# Substitutions in a minibinder against an Activator of Hsp90 ATPase homologue domain

The binder covered a largely hydrophobic surface running from the target's F60 and F63 loop, past M58 and P36, to the helical residues M132 and V141, with K96 and R128 at its edge. The target was the Activator of Hsp90 ATPase homologue 1/2-like C-terminal domain-containing protein from Paracoccaceae.

Target sequence: MSTDLDLILTRQVKASPATAYRCRTEPELLMQFFAPKPGRTTEARVDLRPGGAFYTKMEFEQFGEIETEGCYLIVEPAKRLVFTDCLTAEFRPSTKPFFTADLSFTETDQGCEYRVIARHGSEDSVKRHLEMGFHEGWGTVAGQLAALAESLDAA

Starting binder sequence: GLSAAELTAILFAIAAFRFRLEKLAKGGGSEEEVEKLRKRFEEMVKEFRKLLKEERRERRERQ

In silico complex, binder last:
Amino acid sequence: MSTDLDLILTRQVKASPATAYRCRTEPELLMQFFAPKPGRTTEARVDLRPGGAFYTKMEFEQFGEIETEGCYLIVEPAKRLVFTDCLTAEFRPSTKPFFTADLSFTETDQGCEYRVIARHGSEDSVKRHLEMGFHEGWGTVAGQLAALAESLDAA
Amino acid sequence: GLSAAELTAILFAIAAFRFRLEKLAKGGGSEEEVEKLRKRFEEMVKEFRKLLKEERRERRERQ
């Protein structure tokens, strides 16, 4: 159930839930969509289990590199993936927690509904995430995921 | 300072904004509209660089 502490993004994907899930969980596929173009994801580690590390390194010409780190909480193949920056590998508390991403992949007549729920610990965090451009940024990435997944199913 | 996730959120939004600006400029948006967006994009980049520099300094100080 979503609350006032959540931001929600939904994207229709003309590919199966399994294919969209692969894009989120296979490092070589994740690296193709995760950074908004023209940025690049140059490293990804996906230890796909509760407490397993989620890590990316991205490069942007004007900004250099940005690293993300967190861990997975729930792994349900082709159905649901939950990860957080509030913990690092083995559920170790992070120093600057921000949000938990609750991703679902639901079969539809045309393929898959990809849904992202960003869950926050405070109204201040939700408002800041919204003002930082959650919908614009994660929406762009969801579009890149959709394009990749659709190309994989068309092949 | 900001967390890596917060910096990532801003960066993703900047990249999305850049894409929209480039489409508008190529797609025949008015010169006035394009210039407004370009100025806003430059402001976003400037502010983000300050945030990155601050976070990188803080990271070094924690080591």
């Amino acid at each position: 159930m979503s609350t006032d502490l959540d931001l929600i993004l939904t994207r229709q994907v003309k590919a199966s839930p399994a294919t969209a899930y692969r894009c989120r969980t296979e490092p070589e596929l994740l690296m193709q969509f995760f950074a908004p173009k023209p940025g690049r994801t140059t490293e990804a580690r996906v230890d796909l289990r509760p407490g397993g590390a989620f890590y990316t390194k991205m490069e942007f010409e004007q900004f250099g590199e940005i690293e993300t780190e967190g861990c997975y909480l729930i792994v349900e193949p082709a159905k649901r993936l939950v990860f957080t920056d509030c913990l690092t590998a083995e559920f170790r508390p992070s120093t600057k927690p921000f949000f938990t991403a609750d991703l679902s992949f639901t079969e539809t007549d045309q393929g898959c509904e990809y849904r992202v729920i960003a869950r926050h610990g405070s109204e201040d965090s939700v408002k800041r995430h919204l003002e930082m451009g959650f919908h614009e940024g994660w929406g762009t990435v969801a579009g890149q995921l959709a394009a990749l997944a659709e190309s994989l199913d068309a092949a | 300072g900001l967390s890596a996730a917060e910096l990532t959120a801003i960066l993703f939004a900047i990249a999305a904004f850049r894409f929209r600006l480039e489409k508008l400029a190529k797609g025949g948006g008015s010169e006035e509209e394009v210039e407004k967006l370009r100025k806003r994009f430059e402001e976003m980049v400037k502010e983000f660089r300050k945030l990155l520099k601050e976070e990188r300094r803080e990271r070094r100080e924690r080591q």

All structures and binding outcomes here are computational predictions, not measurements. The binder had 63 residues and met the target with two helices. Each design was made from the baseline, the best design up to that point.

## A to F at position 9, I to L at 14, L to I at 52, E to Q at 58

In the binder's first helix, A9 lay against target M132 and I14 grazed target F63. In its second, L52 contacted target F63 and I66, and E58 formed a salt bridge with target K96. Predicted affinity was much lower. F9 reached target F98, F99, H129 and W138, but I52 made only glancing contact and the salt bridge disappeared. Either crowding by the ring or those losses could have been responsible.

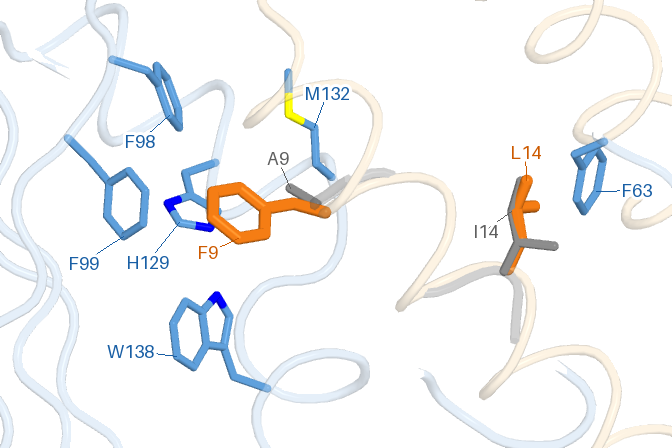
Binder A9 to F and I14 to L near target F63, F98 and W138, with old side chains gray, new ones orange and target residues blue. Here and below, any dashes link polar atoms that lie close in one sampled model; only those that persist from model to model count as bonds in the text.

## A to G at position 13, A to M at 15

Both alanines sat in the first helix, A13 against target G133 and A15 against target P36. The pair of substitutions was predicted to boost binding and entered the baseline. M15 spanned target P36, P38 and F60, whereas G13 only brushed the surface. The longer nonpolar side chain probably helped by covering these rings, although it was not tested alone.

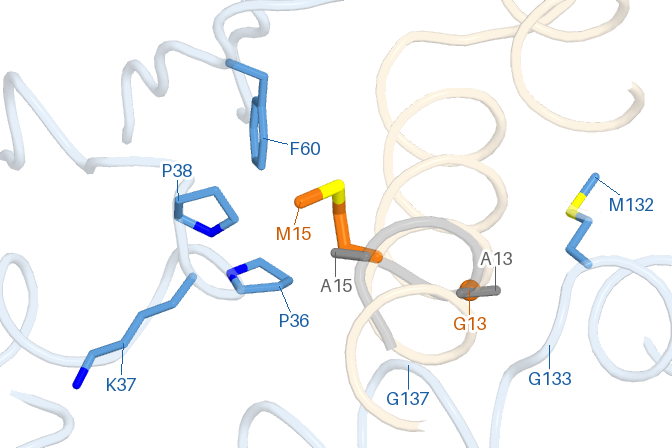
Binder A15 to M and A13 to G near target P36, P38, F60 and G133.

## F to Q at position 19, V to A at 45

Binder F19 had no lasting contact, and V45, in the second helix, rested on target F63. Predicted affinity was higher, and both substitutions were carried forward. Q19 hydrogen-bonded to the target's K37 backbone and to its Q144, while A45 still met target F63. Replacing an unengaged ring with an amide that had polar partners was the likelier benefit.

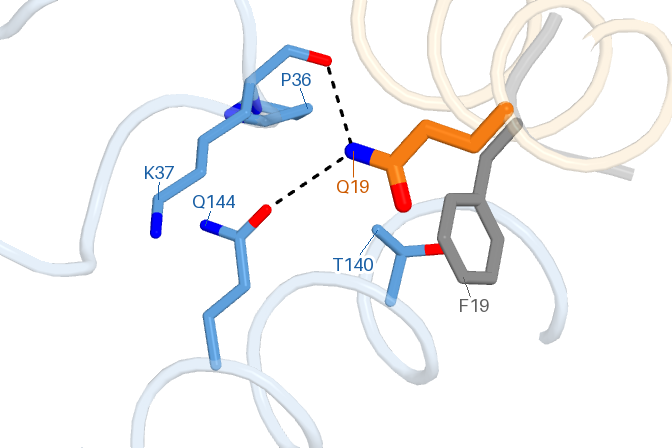
Binder F19 to Q near target K37 and Q144.

## A to I at position 5, E to N at 6, E to S at 42, R to L at 49

Early in the first helix, A5 contacted target D85 and F98, and E6 lay along target F98 and M132 while forming a salt bridge with R128. Binder E42 grazed target Q62, and R49 met target F63. This design was predicted to diminish binding greatly. I5 reached target T68 and F99, but N6 retained only target F98. Losing the charge pair was one plausible cause among the four changes.

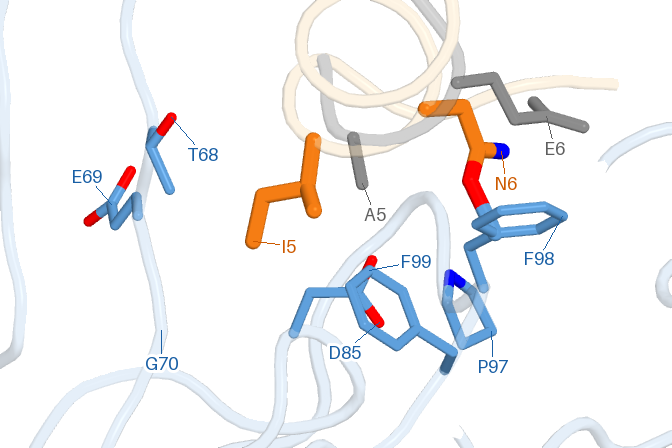
Binder A5 to I and E6 to N near target T68, D85, F98 and F99.

## A to W at position 9, E to Y at 58

Binder A9 touched target M132, and E58 paired with target K96. Predicted affinity fell sharply. W9 lodged among target F34, F98, F99 and W138, while binder A5, E6 and F12 each lost a contact and Y58 could not keep the salt bridge. The bulky indole may have displaced its neighbours, though the lost charge could also have mattered.

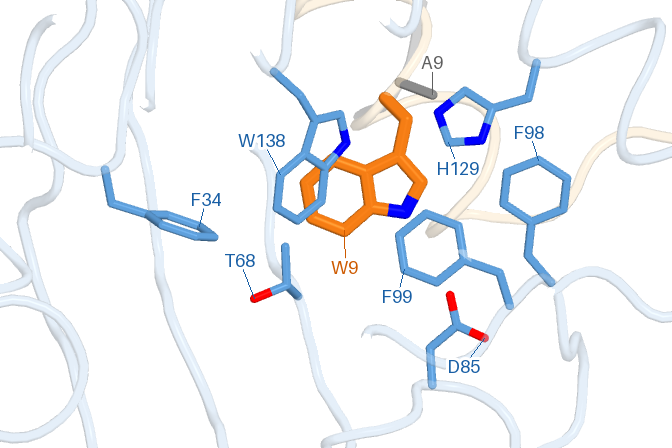
Binder A9 to W near target F34, F98, F99 and W138.

## L to Y at position 11, F to L at 12, I to Q at 14, E to G at 42

Binder L11 contacted target F60, F63 and I66, and F12 occupied a pocket formed by target F34, P36, M58, G137, W138 and V141. I14 met target F63, and E42 skimmed target Q62. Predicted affinity was far lower. The binder could not be placed reliably, so no new contacts explained the result. Altering three hydrophobic residues together may have undermined the centre of the interface.

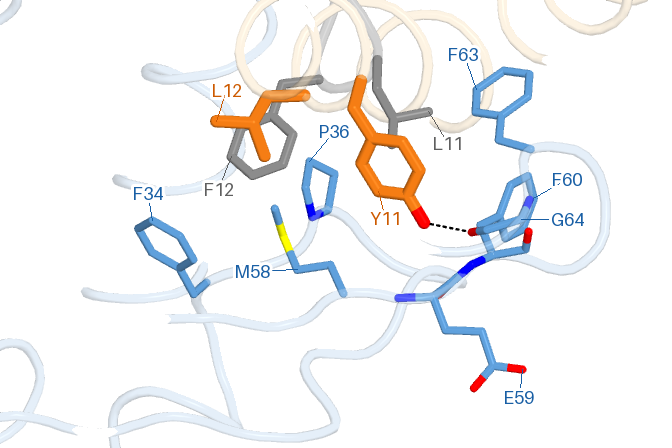
Binder F12 to L and L11 to Y, with target F34, P36, M58, F60 and F63.

## F to A at position 12, I to R at 14, M to Q at 15, F to K at 41

Binder F12 filled its pocket, I14 touched target F63, M15 covered target P36, P38 and F60, and F41 met target Q62. The substitutions were predicted to diminish binding severely. The binder shifted, A12 kept only target P36, and R14 and K41 found no stable partners. A hydrogen bond from Q15 to the target's P36 backbone apparently could not offset so much lost nonpolar contact.

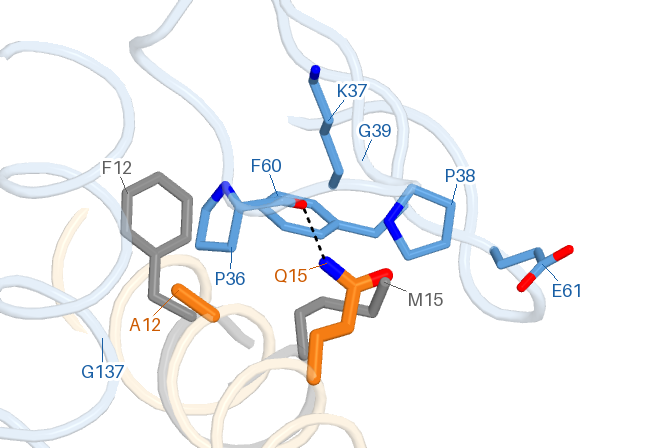
Binder F12 to A and M15 to Q near target P36, P38 and F60.

## L to I at position 2, E to R at 6, L to D at 11, F to M at 12

L2, in the binder's opening loop, grazed target K96, and E6 paired with target R128. L11 lay on target F60, F63 and I66, next to the pocket holding F12. Predicted affinity dropped steeply. No dependable bound arrangement emerged, leaving no contacts to interpret. Chemically, a carboxylate facing hydrophobic residues and an arginine near target R128 both seemed unfavourable.

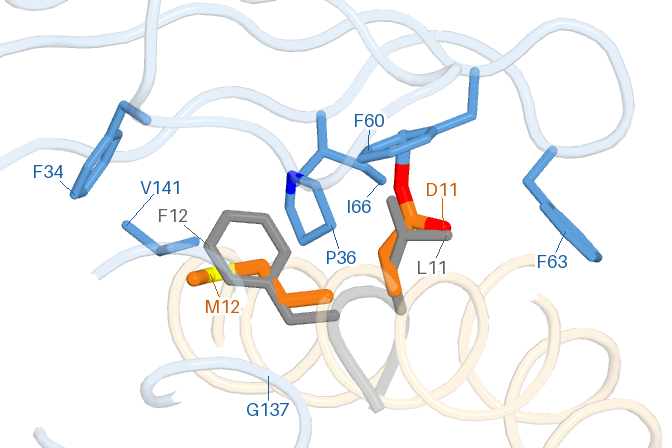
Binder F12 to M and L11 to D, with target F34, F60, F63 and I66.

## A to Y at position 5, L to Y at 11

Binder A5 sat against target D85 and F98, and L11 against target F60, F63 and I66. Predicted affinity was lower. Both tyrosines reached further across the surface, and Y11 hydrogen-bonded to the target backbone at R40 and E59. These gains did not account for the outcome. Burying hydroxyl groups, or losing target F63 contact at binder positions 11 and 45, may have outweighed them.

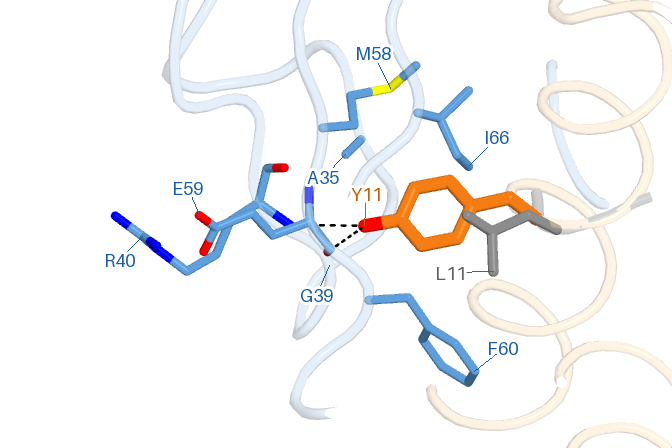
Binder L11 to Y near target R40, M58, E59 and F60.

## A to G at position 5, F to S at 12

Binder A5 contacted target D85 and F98, while F12 reached into the hydrophobic pocket. The design was predicted to diminish binding. G5 kept only faint contact, and S12 met just target G137. A largely vacant pocket was the likely cost, and glycine may also have loosened the helix.

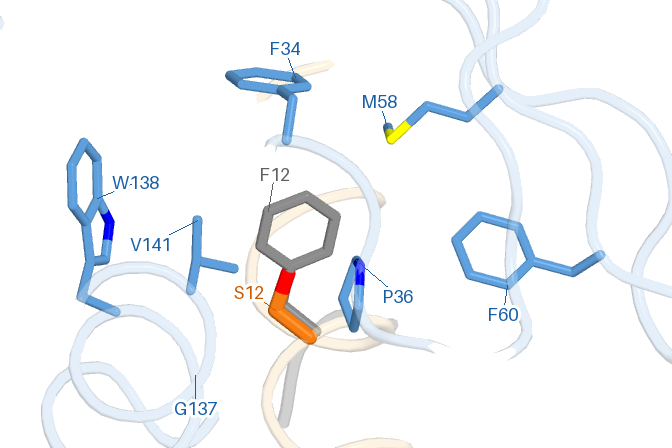
Binder F12 to S near target F34, G137, W138 and V141.

## E to I at position 6, T to F at 8

In the first helix, E6 bridged to target R128 and T8 rested on target T68. Predicted affinity was much lower. I6 preserved contact with target F98 and M132 but not the salt bridge, and F8 spread over target M58, I66, E67 and T68. Nonpolar contact may have been insufficient at position 6, or the ring too large at position 8.

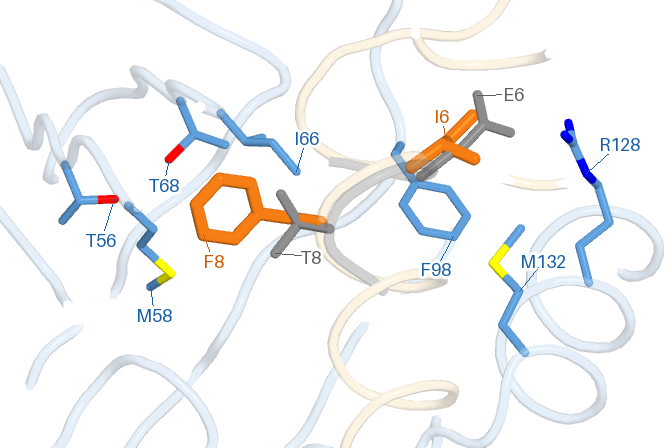
Binder T8 to F and E6 to I near target M58, T68, F98 and R128.

## I to T at position 10, F to Y at 41

Binder I10 touched target M132, and F41 touched target Q62. Predicted affinity was essentially unchanged, and the baseline stood. Both contacts persisted, with Y41 adding a hydrogen bond to target Q62. These positions appeared to tolerate added polarity.

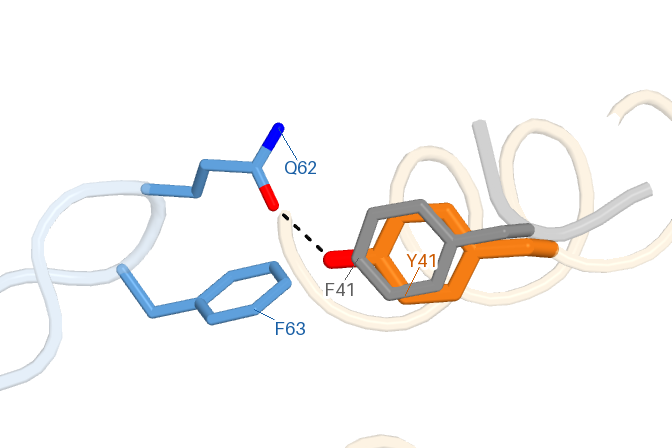
Binder F41 to Y near target Q62 and F63.

## G to W at position 1, F to I at 48

The backbone of binder G1 hydrogen-bonded to target K96, and F48, in the second helix, lay against target F63. The pair was predicted to diminish binding. W1 and I48 kept the same partners, so the contacts offered no clear explanation. Loss of ring-to-ring packing at position 48 was one possibility.

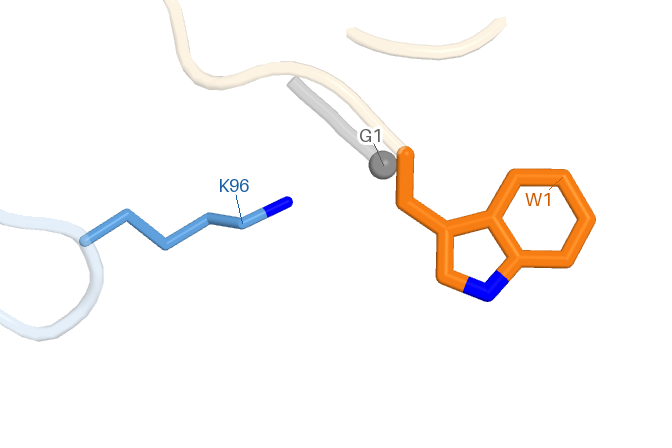
Binder G1 to W near target K96.

## A to S at position 5, A to V at 45

Binder A5 met target D85 and F98, and A45 met target F63. Predicted binding stayed about level, and neither substitution was retained from this design. S5 added a hydrogen bond to target D85, and V45 reached target Q62 as binder F41 lost it. The small effect of restoring valine suggested that Q19 had supplied the earlier gain.

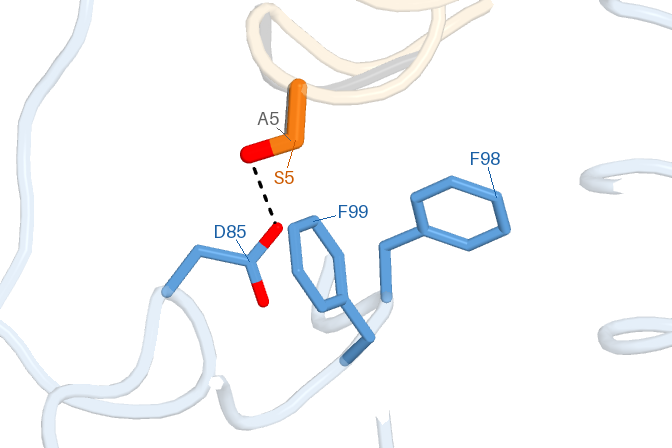
Binder A5 to S near target D85, F98 and F99.

## F to L at position 12, Q to H at 19, R to K at 49, L to A at 52

Binder F12 occupied the pocket, Q19 bonded to target K37 and Q144, and R49 and L52 both contacted target F63. Predicted affinity was lower. L12 no longer reached target F34 or M58, H19 and A52 disengaged, and K49 moved to target Q62. Incomplete pocket filling and lost hydrogen bonds may both have contributed.

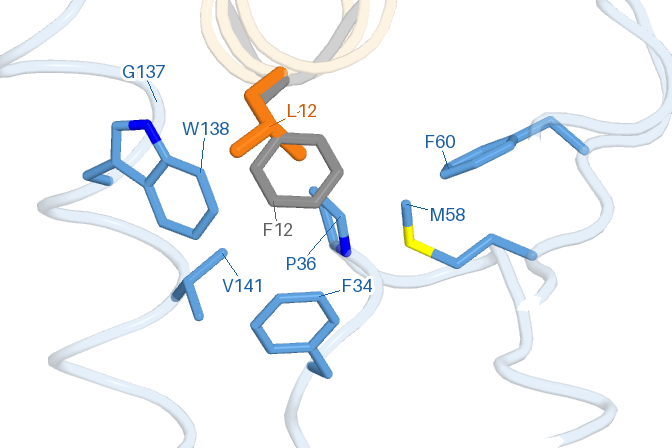
Binder F12 to L near target F34, P36, M58 and W138.

## E to F at position 6, A to T at 9

Binder E6 and A9 both touched target M132, with E6 also paired to target R128. The substitutions were predicted to diminish binding substantially. F6 lay against target F98, R128 and M132, and T9 hydrogen-bonded to target H129. Removal of the salt bridge again accompanied a large decline, pointing to a role for the negative charge.

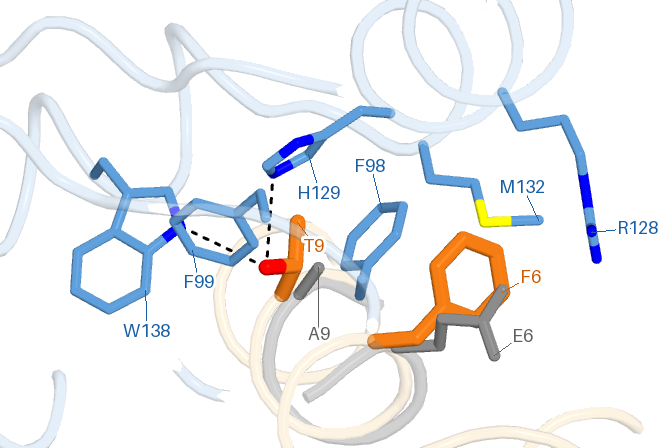
Binder E6 to F and A9 to T near target F98, R128, H129 and M132.

## A to S at position 5, A to N at 9, L to F at 11, K to A at 53

Binder A5 contacted target D85 and F98, A9 target M132, and L11 target F60, F63 and I66. K53, in the second helix, had no persistent partner. Predicted affinity was higher, and all four substitutions joined the baseline. S5 hydrogen-bonded to target D85, N9 to target H129 and W138, and the unchanged T8 to target T68. F11 added target M58 to the contacts leucine had made. A compact amide probably suited the ring nitrogens near position 9, and a phenyl group the nonpolar patch at 11, but neither effect was isolated.

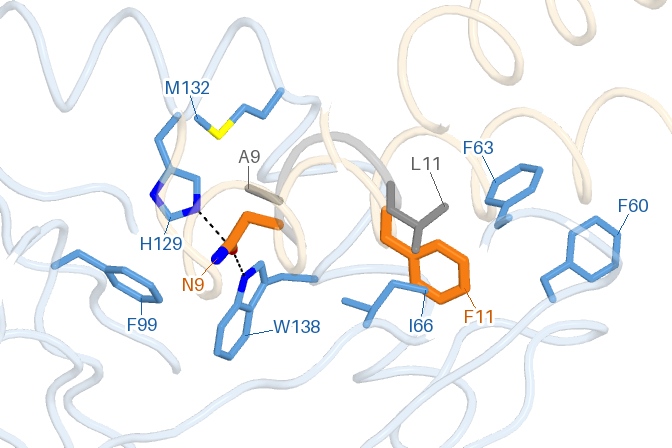
Binder L11 to F and A9 to N near target F60, F63, H129 and W138.

## E to R at position 6, E to P at 58

Binder E6 and E58 formed salt bridges with target R128 and K96, respectively. Predicted affinity was far lower. R6 hydrogen-bonded to the target backbone at K96 and P97, but both salt bridges were gone. The reversed charge probably suited this basic edge poorly, and proline may have disturbed the second helix.

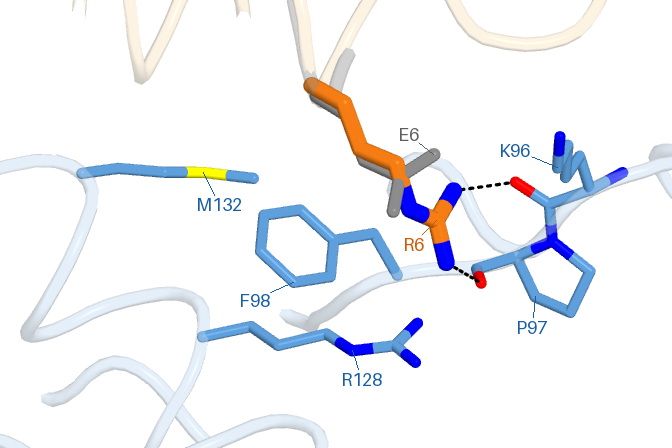
Binder E6 to R near target K96, P97 and R128.

## F to Y at position 12, I to L at 14

Binder F12 sat in the hydrophobic pocket, and I14 rested on target F63. Little change in binding was predicted, so the baseline was kept. Y12 preserved most pocket contacts and hydrogen-bonded to the target's F34 backbone, while binder L14 only grazed target F63 and F11 lost it. The pocket seemed to accept either aromatic ring, although a gain and a loss could have cancelled.

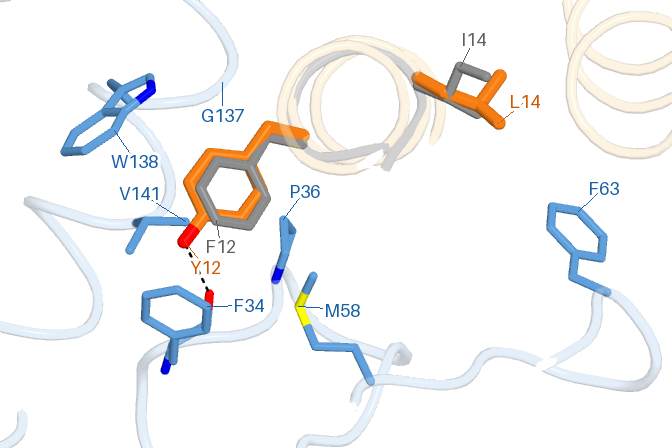
Binder F12 to Y and I14 to L near target F34, F63 and W138.

## The final design and the target's preferences

The best design combined A to S at position 5, A to N at 9, L to F at 11, A to G at 13, A to M at 15, F to Q at 19, V to A at 45 and K to A at 53. Its predicted affinity was much higher than that of the starting binder, and its interface was modelled with confidence.

Final binder sequence: GLSASELTNIFFGIMAFRQRLEKLAKGGGSEEEVEKLRKRFEEMAKEFRKLLAEERRERRERQ

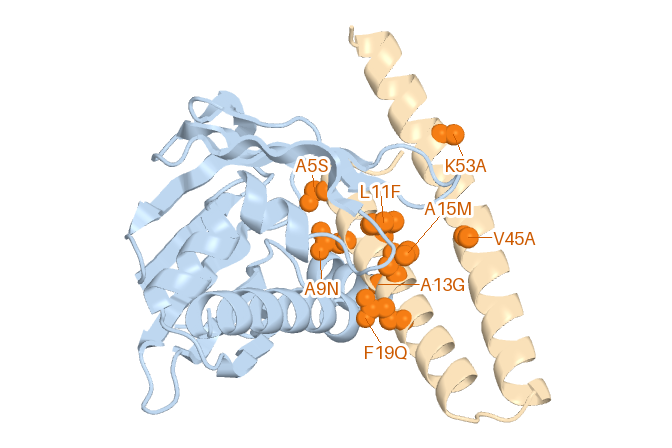
The whole final complex, with the target pale blue, the binder pale orange and side chains that differ from the start as orange spheres.

The predictions favoured a hydrophobic centre on the binder's first helix: F or Y at position 12 to fill the pocket, F at 11 against target M58, F60, F63 and I66, and M at 15 over the target's prolines. Around it they favoured modestly sized hydrogen-bonding residues, notably N at 9 and Q at 19, and glutamates at 6 and 58 opposite target R128 and K96. The second helix covered the target's F63 loop with residues including F48 and L52, while binder positions 10, 41 and 45 tolerated modest changes.

The predictions disfavoured designs with a non-aromatic residue at position 12, D or Y at 11, large rings at 8 or 9, or a replacement for either glutamate. Because substitutions were always made in groups, these preferences remained inferences from the combinations tested.